# Notebook: a nanobody against a DUF1700 domain protein

The target is a DUF1700 domain-containing protein from Pseudomonas, possibly shown as a single domain.

Target sequence: MNRIEFLKELSSSLTELPAAERADIMEDFEEHFANGKVEGKTEEEISKALGKPQQIGKDLSANYHIEKAETTVSTGNI

Starting nanobody, numbered sequentially along the chain: QVQLQESGGGLVQAGGSLRLSCTVSGRTPINFTLGWFRQAAGKGREFVAAMRWLSGRTYHTDSVKGRFTISKDSAKNTMYLQMNSLKPEDTAVYYCAHGNVARDVADLSIYSNWGQGTQVTVSS

Structure prediction before any mutation:
């Protein structure tokens, strides 16, 4: 899977997040690909080491909702 | 659950240097935020610096910019805070914190796991 395919699938799995949050996450992965290419890795090698983009996006989205729910309980039930 | 262990605190003269370490263990997502916060006696926790783990992007509060450098060793799951040109006002307990990848890395609410803290004392 090349960089463009990876990022497209990742972005599609993050649609539950606010657009600004999704964009910020996507910048992290774009920088990760850029850093790997400077080190001489192919896009396919970088993608393989990361794992499946749909699963990564599901995990990041789930973690975001858990943090948000805990914050809401902390500030009260209004 | 994520566990965090800070180390590297101590007593140093003004103008001196220290390096703090934060080792992360337990189950983490592939991308997360590690932050450094500090708490001086009688004050609240204040943002110092943070790193997005996957990209290595860094963030610093203005008062430490150019003096503190955040870095990582991915093989050791360890974040470092190199503190140079230390001032007495840098005296505090320094905490490592693990949080999600939210945009505002200085927001305490994004951090769900905290270390026990390490004391940094800067004498004049």
């Amino acid at each position: 899977m090349n960089r463009i395919e990876f990022l497209k699938e990742l972005s599609s799995s993050l649609t539950e997040l606010p657009a600004a949050e999704r964009a910020d996450i996507m910048e992290d992965f774009e920088e990760h690909f850029a850093n790997g290419k400077v080190e001489g890795k192919t896009e396919e090698e970088i993608s393989k080491a990361l794992g499946k983009p749909q699963q990564i996006g599901k995990d990041l989205s789930a973690n975001y909702h858990i943090e948000k729910a805990e914050t809401t309980v902390s500030t009260g039930n209004i | 659950q994520v566990q965090l262990q800070e180390s590297g605190g101590g007593l140093v003269q003004a103008g001196g240097s220290l390096r703090l370490s934060c080792t992360v263990s337990g189950r983490t997502p592939i991308n997360f935020t590690l932050g450094w916060f500090r708490q001086a006696a009688g004050k609240g926790r204040e943002f110092v610096a943070a790193m997005r783990w996957l990209s290595g992007r860094t963030y610093h509060t203005d008062s430490v910019k150019g003096r503190f450098t955040i870095s990582k060793d991915s093989a050791k799951n360890t974040m470092y805070l190199q503190m140079n040109s230390l001032k007495p006002e840098d005296t505090a307990v320094y905490y490592c914190a693990h949080g999600n990848v939210a945009r505002d890395v200085a927001d305490l609410s994004i951090y769900s796991n905290w270390g026990q803290g390490t004391q940094v004392t800067v004498s004049s």

Every structure and every binding outcome below was computed from predicted models; none was measured.

## CDR1, residues 29 and 30

The first variant carried P29L. In the parent, here the starting design, the binder's Pro29 sat in CDR1 and made only a marginal contact with the target's Asn63. The edit put a longer nonpolar side chain in its place. Predicted affinity increased by a large margin, and P29L was carried forward into the parent. Leu29 packed against the target's Asp59, Leu60 and Asn63. The likely reason is size: leucine offered more nonpolar surface, part of which met Leu60.

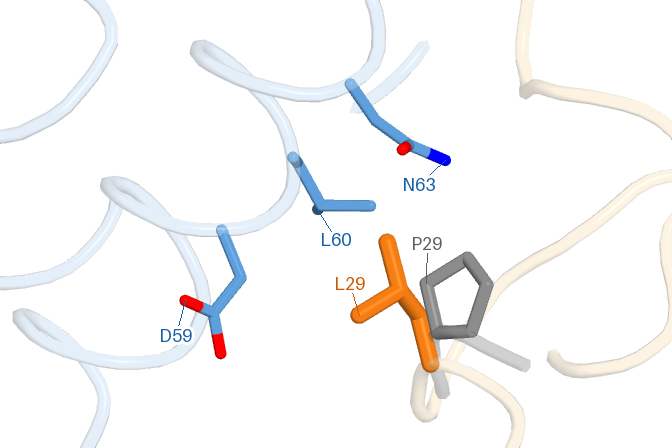
P29L, with the old side chain in gray, the new one in orange and the target's Asp59, Leu60 and Asn63 in blue. Each close-up shows one of several predicted models, with close polar atoms joined by dashes; only those that persist from model to model count as bonds in the text.

Next came I30P, one position along CDR1. The parent's Ile30 packed against two nonpolar target residues, Leu50 and Ile56. The edit is predicted to destabilize the complex strongly, and the parent stayed as it was. Pro30 kept Ile56 but lost Leu50. Elsewhere, the binder's Leu54 also let go of Leu50, and the backbone hydrogen bond from Arg103 to the target's Glu21 disappeared. Proline's smaller, more rigid side chain probably filled this nonpolar site less well.

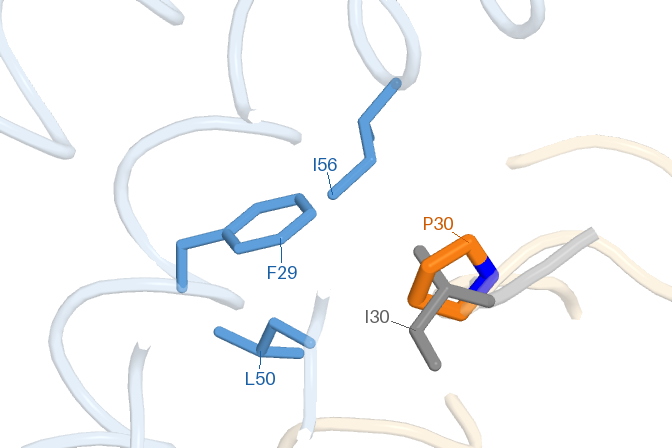
I30P, shown with the target's Phe29, Leu50 and Ile56.

The following variant joined two edits, L29F/V101A. One enlarged the CDR1 leucine that packed on Asp59, Leu60 and Asn63; the other trimmed Val101 in CDR3, which packed on the target's Ile25. Predicted binding was greatly reduced, so neither edit was kept. Phe29 still packed on Asp59 and Asn63 but no longer on Leu60, while Ala101 was left with only faint contacts. Arg103 gained a salt bridge with Asp24, yet Arg52 lost its own to the same residue. A smaller side chain at 101 probably gave up packing, but this pair cannot show how much each edit contributed.

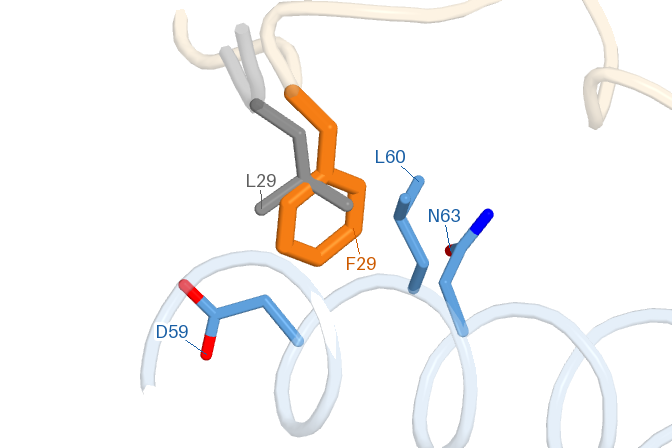
L29F from the L29F/V101A variant, shown with the target's Asp59, Leu60 and Asn63.

I30K returned to the isoleucine that packed on Leu50 and Ile56, replacing it with a long, positively charged side chain. This edit is predicted to weaken binding severely, and the parent was unchanged. Lys30 still packed on both residues and even gained a hydrogen bond to the backbone of the target's Ala49. Against that, Arg57 lost its hydrogen bond to the backbone of Asp24, and Asn100 lost its packing on Asn63. A likely cost was placing a charge beside nonpolar Leu50 and Ile56.

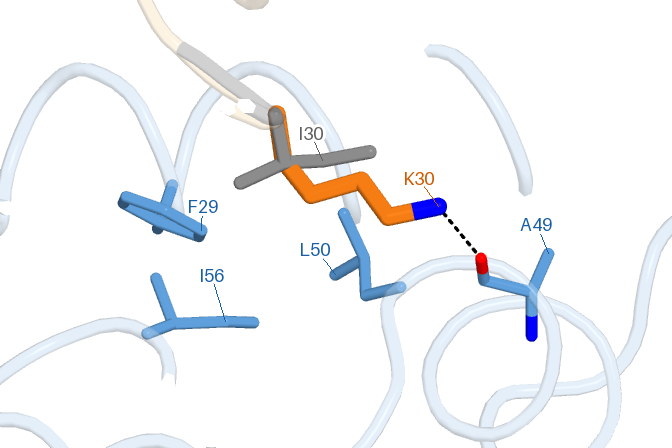
I30K, shown with the target's Phe29, Ala49, Leu50 and Ile56.

## CDR2, residues 52 and 55

Attention moved to CDR2 with R52S/S55D. In the parent, Arg52 made salt bridges with the target's Asp24 and Asp28. Ser55 hydrogen-bonded to Asp28, packed on Asp28 and Glu31, and used its backbone to hydrogen-bond to Asn35. The edits removed a positive charge and added a negative one. The variant is predicted to destabilize the complex by a wide margin, and it was dropped. The model did not place it reliably on the target, so its new contacts cannot be read. The charge change offers a plausible reason, since this part of the target is acidic, but the two edits were not separated.

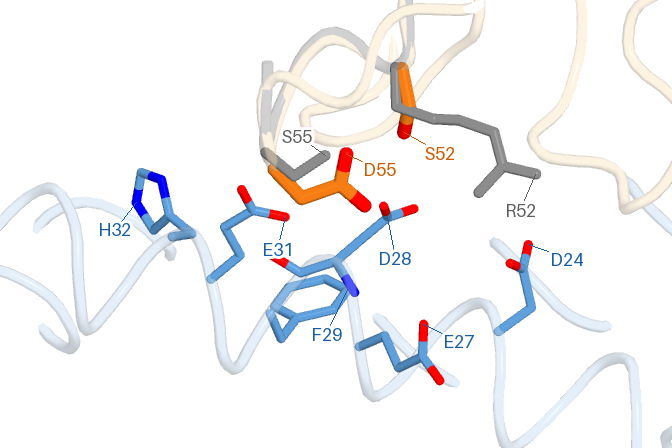
R52S/S55D laid onto the earlier design's pose, with the target's Asp24, Glu27, Asp28, Phe29, Glu31 and His32.

The next pair, I30V/S55R, shortened the CDR1 isoleucine that packed on Leu50 and Ile56, and swapped the CDR2 serine that bonded to Asp28 for a large, positively charged residue. Predicted affinity decreased sharply, leaving the parent in place. Val30 packed on Phe29 and Ile56 but not Leu50. Arg55 formed salt bridges with Glu27 and Asp28 and kept the backbone hydrogen bond to Asn35. Meanwhile, Arg57 lost both its salt bridge with Asp24 and its hydrogen bond to that residue's backbone, and Arg52 no longer packed on Asp28. The new arginine may have competed with its positively charged neighbors for the same acids, though the valine could also have contributed.

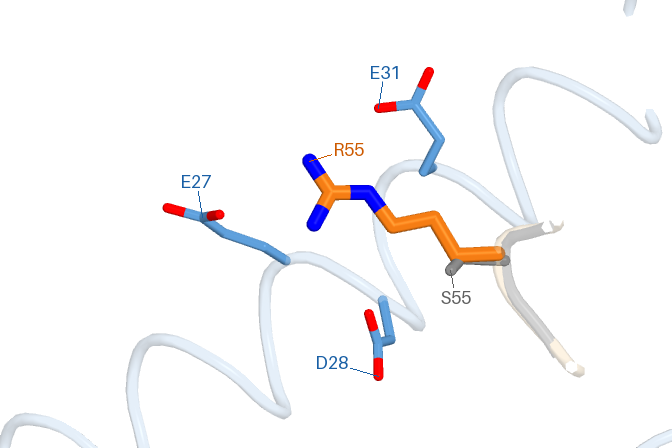
S55R from the I30V/S55R variant, shown with the target's Glu27, Asp28 and Glu31.

S55L then tested a nonpolar side chain at the same serine, on its own. Predicted binding was much reduced, and Ser55 remained in the parent. Again the model gave no dependable placement, so there were no new contacts to compare. Leucine's side chain cannot form the hydrogen bond that serine made to Asp28, which is a reasonable explanation for at least part of the loss.

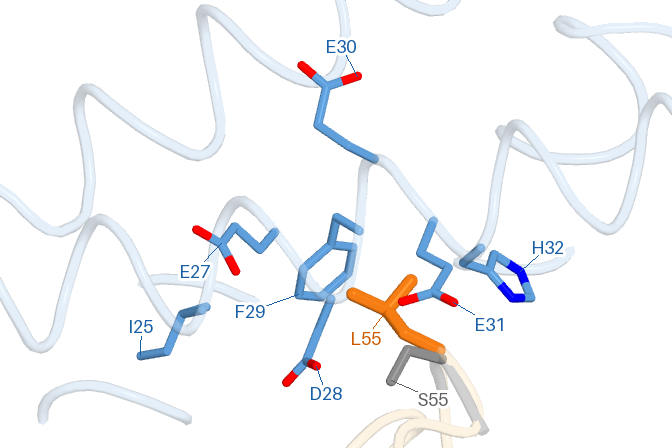
S55L laid onto the earlier design's pose, with the target's Ile25, Glu27, Asp28, Phe29, Glu30, Glu31 and His32.

## CDR3 and the target's Glu67

In CDR3, the variant G99S/S112N changed two residues near the target's Glu67. Gly99 had no steady contact in the parent, and Ser112 only grazed Glu67. The pair is predicted to strengthen binding by a large margin, and both edits joined the parent. Asn112 hydrogen-bonded to Glu67 through its side chain and its backbone, and packed on Glu67, Glu70 and Thr71. Val101 now packed on Tyr64, Glu67 and Lys68. Ser99 made only slight contact with Glu67. The gain came even though Arg52 lost its salt bridge with Asp24. Asparagine's longer polar side chain suits this polar patch, but the edits were never tried apart, so the credit stays shared.

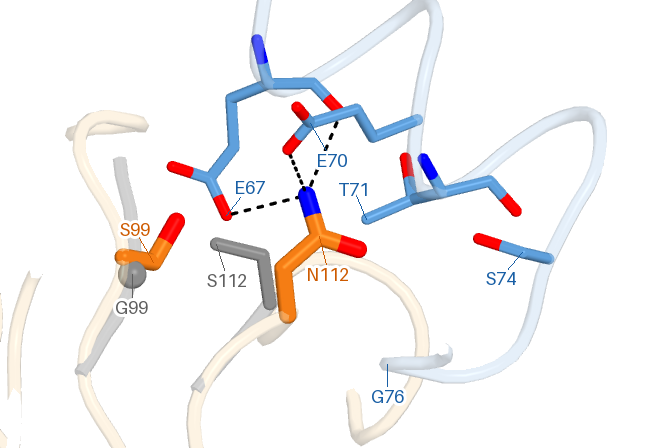
G99S/S112N, with the old binder laid onto the new pose and the target's Glu67, Glu70, Thr71, Ser74 and Gly76.

N100L followed, beside the new serine. The parent's Asn100 packed on the target's Asn63, and its backbone hydrogen-bonded to Glu67. Predicted affinity decreased plainly, and Asn100 was retained. Leu100 kept both of those contacts, and Ser99 gained a hydrogen bond to Glu67. Val101 lost its packing on Lys68, however, and Asn112 lost its backbone hydrogen bond to Glu67. These small shifts don't fully account for the result; a nonpolar side chain in polar surroundings may be part of it.

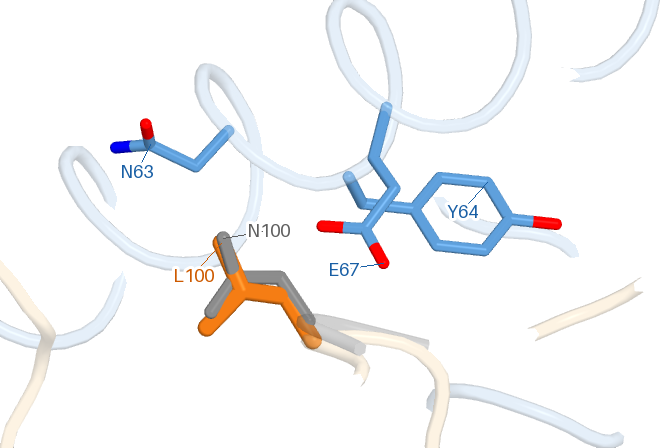
N100L, shown with the target's Asn63, Tyr64 and Glu67.

## CDR2 residue 54, then CDR3 residues 101 and 102

L54M exchanged one nonpolar CDR2 residue for another. In the parent, Leu54 packed on the target's Phe29, His32 and Leu50. The variant is predicted to weaken binding plainly, so the leucine stayed. Met54 held on to Phe29 and His32 and picked up Asp28, but lost Leu50, while Asn31 no longer packed on Asp28. Trading a nonpolar contact for one with a charged residue probably suited this side chain poorly.

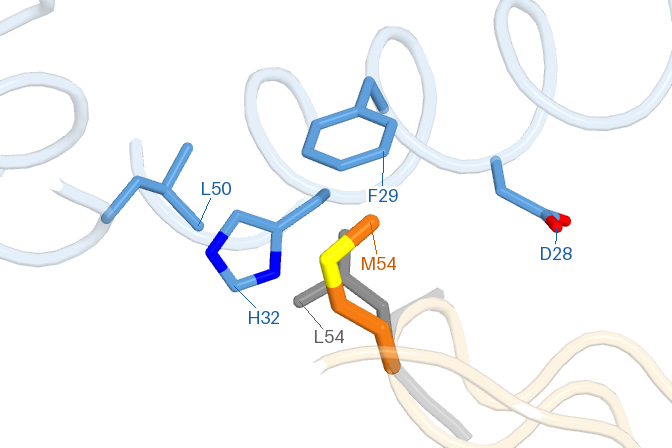
L54M, shown with the target's Asp28, Phe29, His32 and Leu50.

V101A now stood alone, against a parent in which Val101 packed on Tyr64, Glu67 and Lys68. Predicted binding was plainly reduced, and the valine was kept. Ala101 touched only Tyr64 closely. Asn100 gained a hydrogen bond to Glu67 but gave up Asn63, and Asn112 lost its backbone hydrogen bond to Glu67. The simplest inference is that alanine was too small to cover what valine had covered.

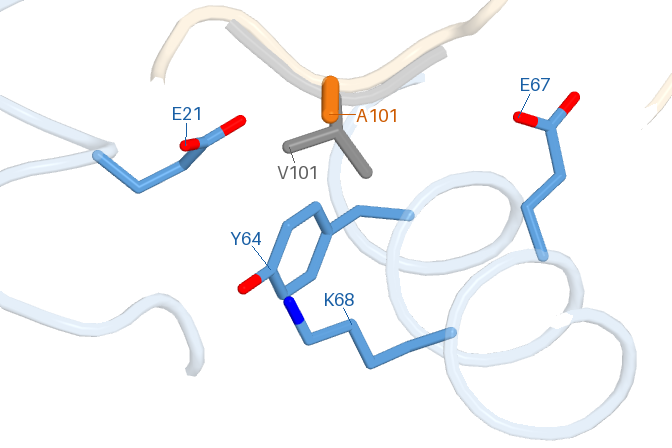
V101A, shown with the target's Glu21, Tyr64, Glu67 and Lys68.

A102N altered the neighboring residue. The parent's Ala102 hydrogen-bonded to the target's Glu21 through its backbone. The edit is predicted to destabilize the complex strongly, and it was not carried forward. That hydrogen bond vanished, leaving Asn102 with a faint contact to Asp24. Arg52 regained its salt bridge with Asp24, but Leu29 lost Leu60 and Leu54 lost Leu50. Asparagine's larger side chain may have been hard to accommodate where alanine had fit.

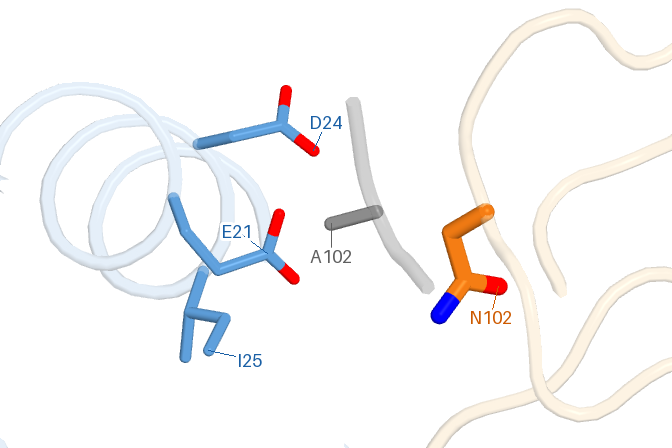
A102N, shown with the target's Glu21, Asp24 and Ile25.

## CDR1 residue 31

N31P/V101L paired a CDR1 edit with one in CDR3. The parent's Asn31 hydrogen-bonded to and packed on the target's Asp28, while Val101 packed on Tyr64, Glu67 and Lys68. Predicted affinity fell by a large margin, and the parent stood. Pro31 packed on Phe29 and Leu60 instead of Asp28. Leu101 reached Glu21 and Tyr64 but not Glu67 or Lys68, and Asn112 lost two of its hydrogen bonds to Glu67. Proline's nonpolar side chain could not replace the bond to Asp28, although the change at 101 may also have mattered.

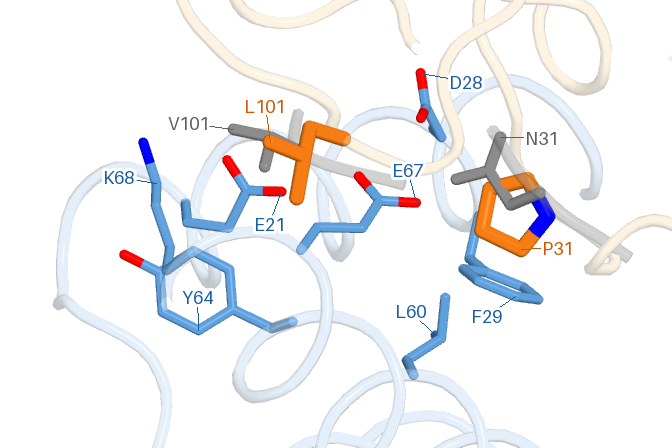
N31P/V101L, shown with the target's Glu21, Asp28, Phe29, Leu60, Tyr64, Glu67 and Lys68.

N31L tested position 31 by itself, putting a nonpolar side chain where asparagine had bonded to Asp28. The edit is predicted to weaken binding severely, so Asn31 remained. Leu31 packed on Ile25, Asp28 and Leu60, but the hydrogen bond was gone and Leu29 lost all its packing on Asp59, Leu60 and Asn63. As with proline, the added nonpolar contact evidently did not make up for the lost polar one.

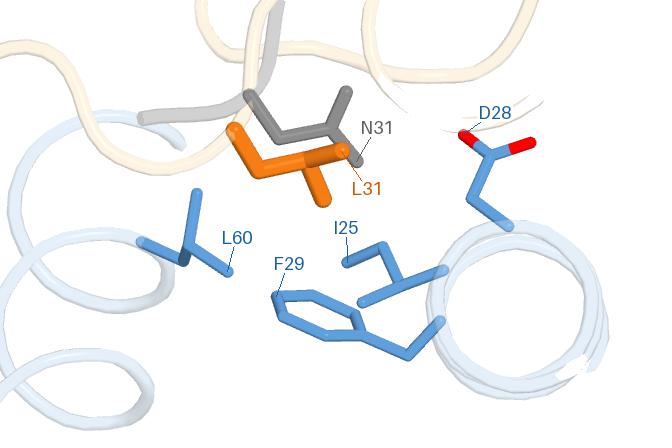
N31L, shown with the target's Ile25, Asp28, Phe29 and Leu60.

## Arg52 and the outer residues of CDR3

R52H/H98S changed CDR2 and CDR3 together. Arg52 packed on the target's Asp28 and formed a salt bridge with it; His98 only brushed Glu67. The pair is predicted to destabilize the complex greatly, and the parent was left alone. With no trustworthy placement, the new contacts are unknown. Histidine is shorter than arginine and often uncharged, so a weakened hold on Asp28 is a fair guess, but H98S was not ruled out.

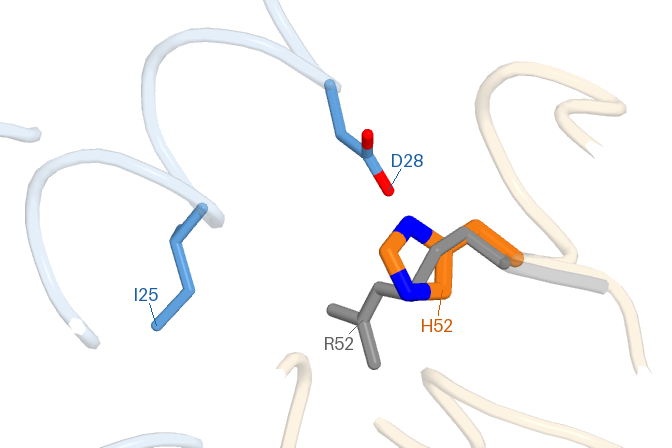
R52H from the R52H/H98S variant, shown with the target's Ile25 and Asp28.

H98I/Y111L replaced two CDR3 residues that each made slight contact with Glu67. Predicted binding was strongly reduced, and neither edit was kept. Ile98 and Leu111 touched Glu67 as lightly as before. The larger change was next door, where Asn112 lost all its hydrogen bonds to Glu67. Losing polar side chains nearby may have disturbed that network, but the contacts don't show which edit was responsible.

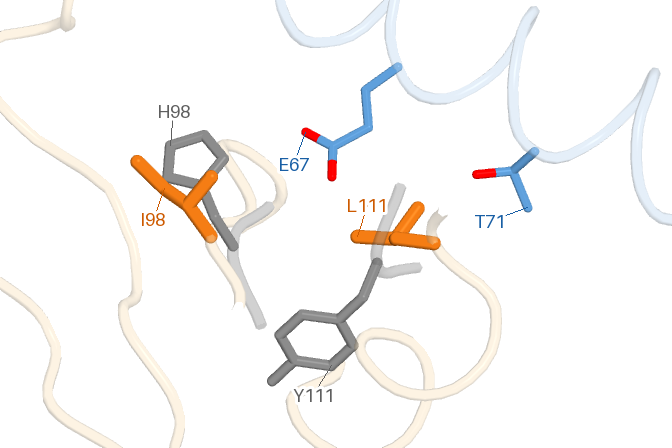
H98I/Y111L, shown with the target's Glu67 and Thr71.

## The design carried through

The overall best was the starting nanobody with P29L/G99S/S112N. Its predicted binding is far stronger than the starting design's, and its modelled interface is confident.

Final design: QVQLQESGGGLVQAGGSLRLSCTVSGRTLINFTLGWFRQAAGKGREFVAAMRWLSGRTYHTDSVKGRFTISKDSAKNTMYLQMNSLKPEDTAVYYCAHSNVARDVADLSIYNNWGQGTQVTVSS

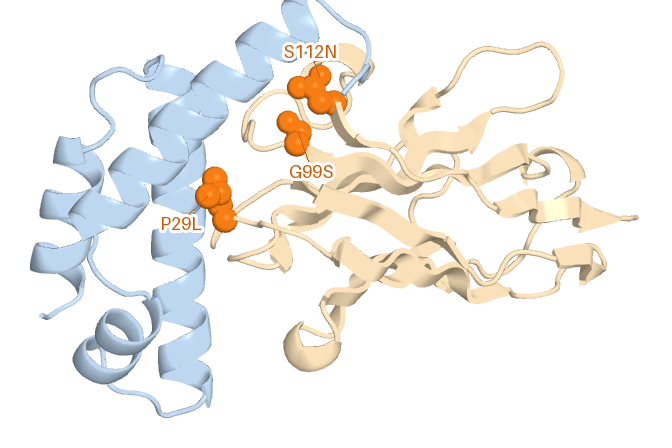
The whole final complex, with the target in pale blue, the binder in pale orange and the side chains that differ from the start as orange spheres.

## What this target wants from a binder

The predictions favor a binder that matches two acidic areas and the nonpolar surface beside them. Around Asp24, Glu27, Asp28 and Glu31, they favor small or medium polar side chains at 31 and 55. Leucine failed at both positions when tested alone. Arg52 and Arg57 supply positive charge here; 52 was changed only in pairs and 57 never, so their individual value is inferred from their salt bridges. More charge is not automatically better, as the pair containing S55R suggests.

Near Phe29, Leu50, Ile56 and Leu60, the predictions favor leucine at 29 and 54 and isoleucine at 30. Proline and lysine each did badly at 30, while the evidence against valine there, and against phenylalanine at 29, comes only from pairs.

In CDR3, they favor asparagine at 100, valine at 101 and a small alanine at 102. Asn112 appears well matched to Glu67, though its benefit was never separated from that of Ser99. His98 and Tyr111 are best left alone until each is tested singly.

The broadest caution is that a new contact is not a gain in itself: several edits added one and were still predicted to bind less well.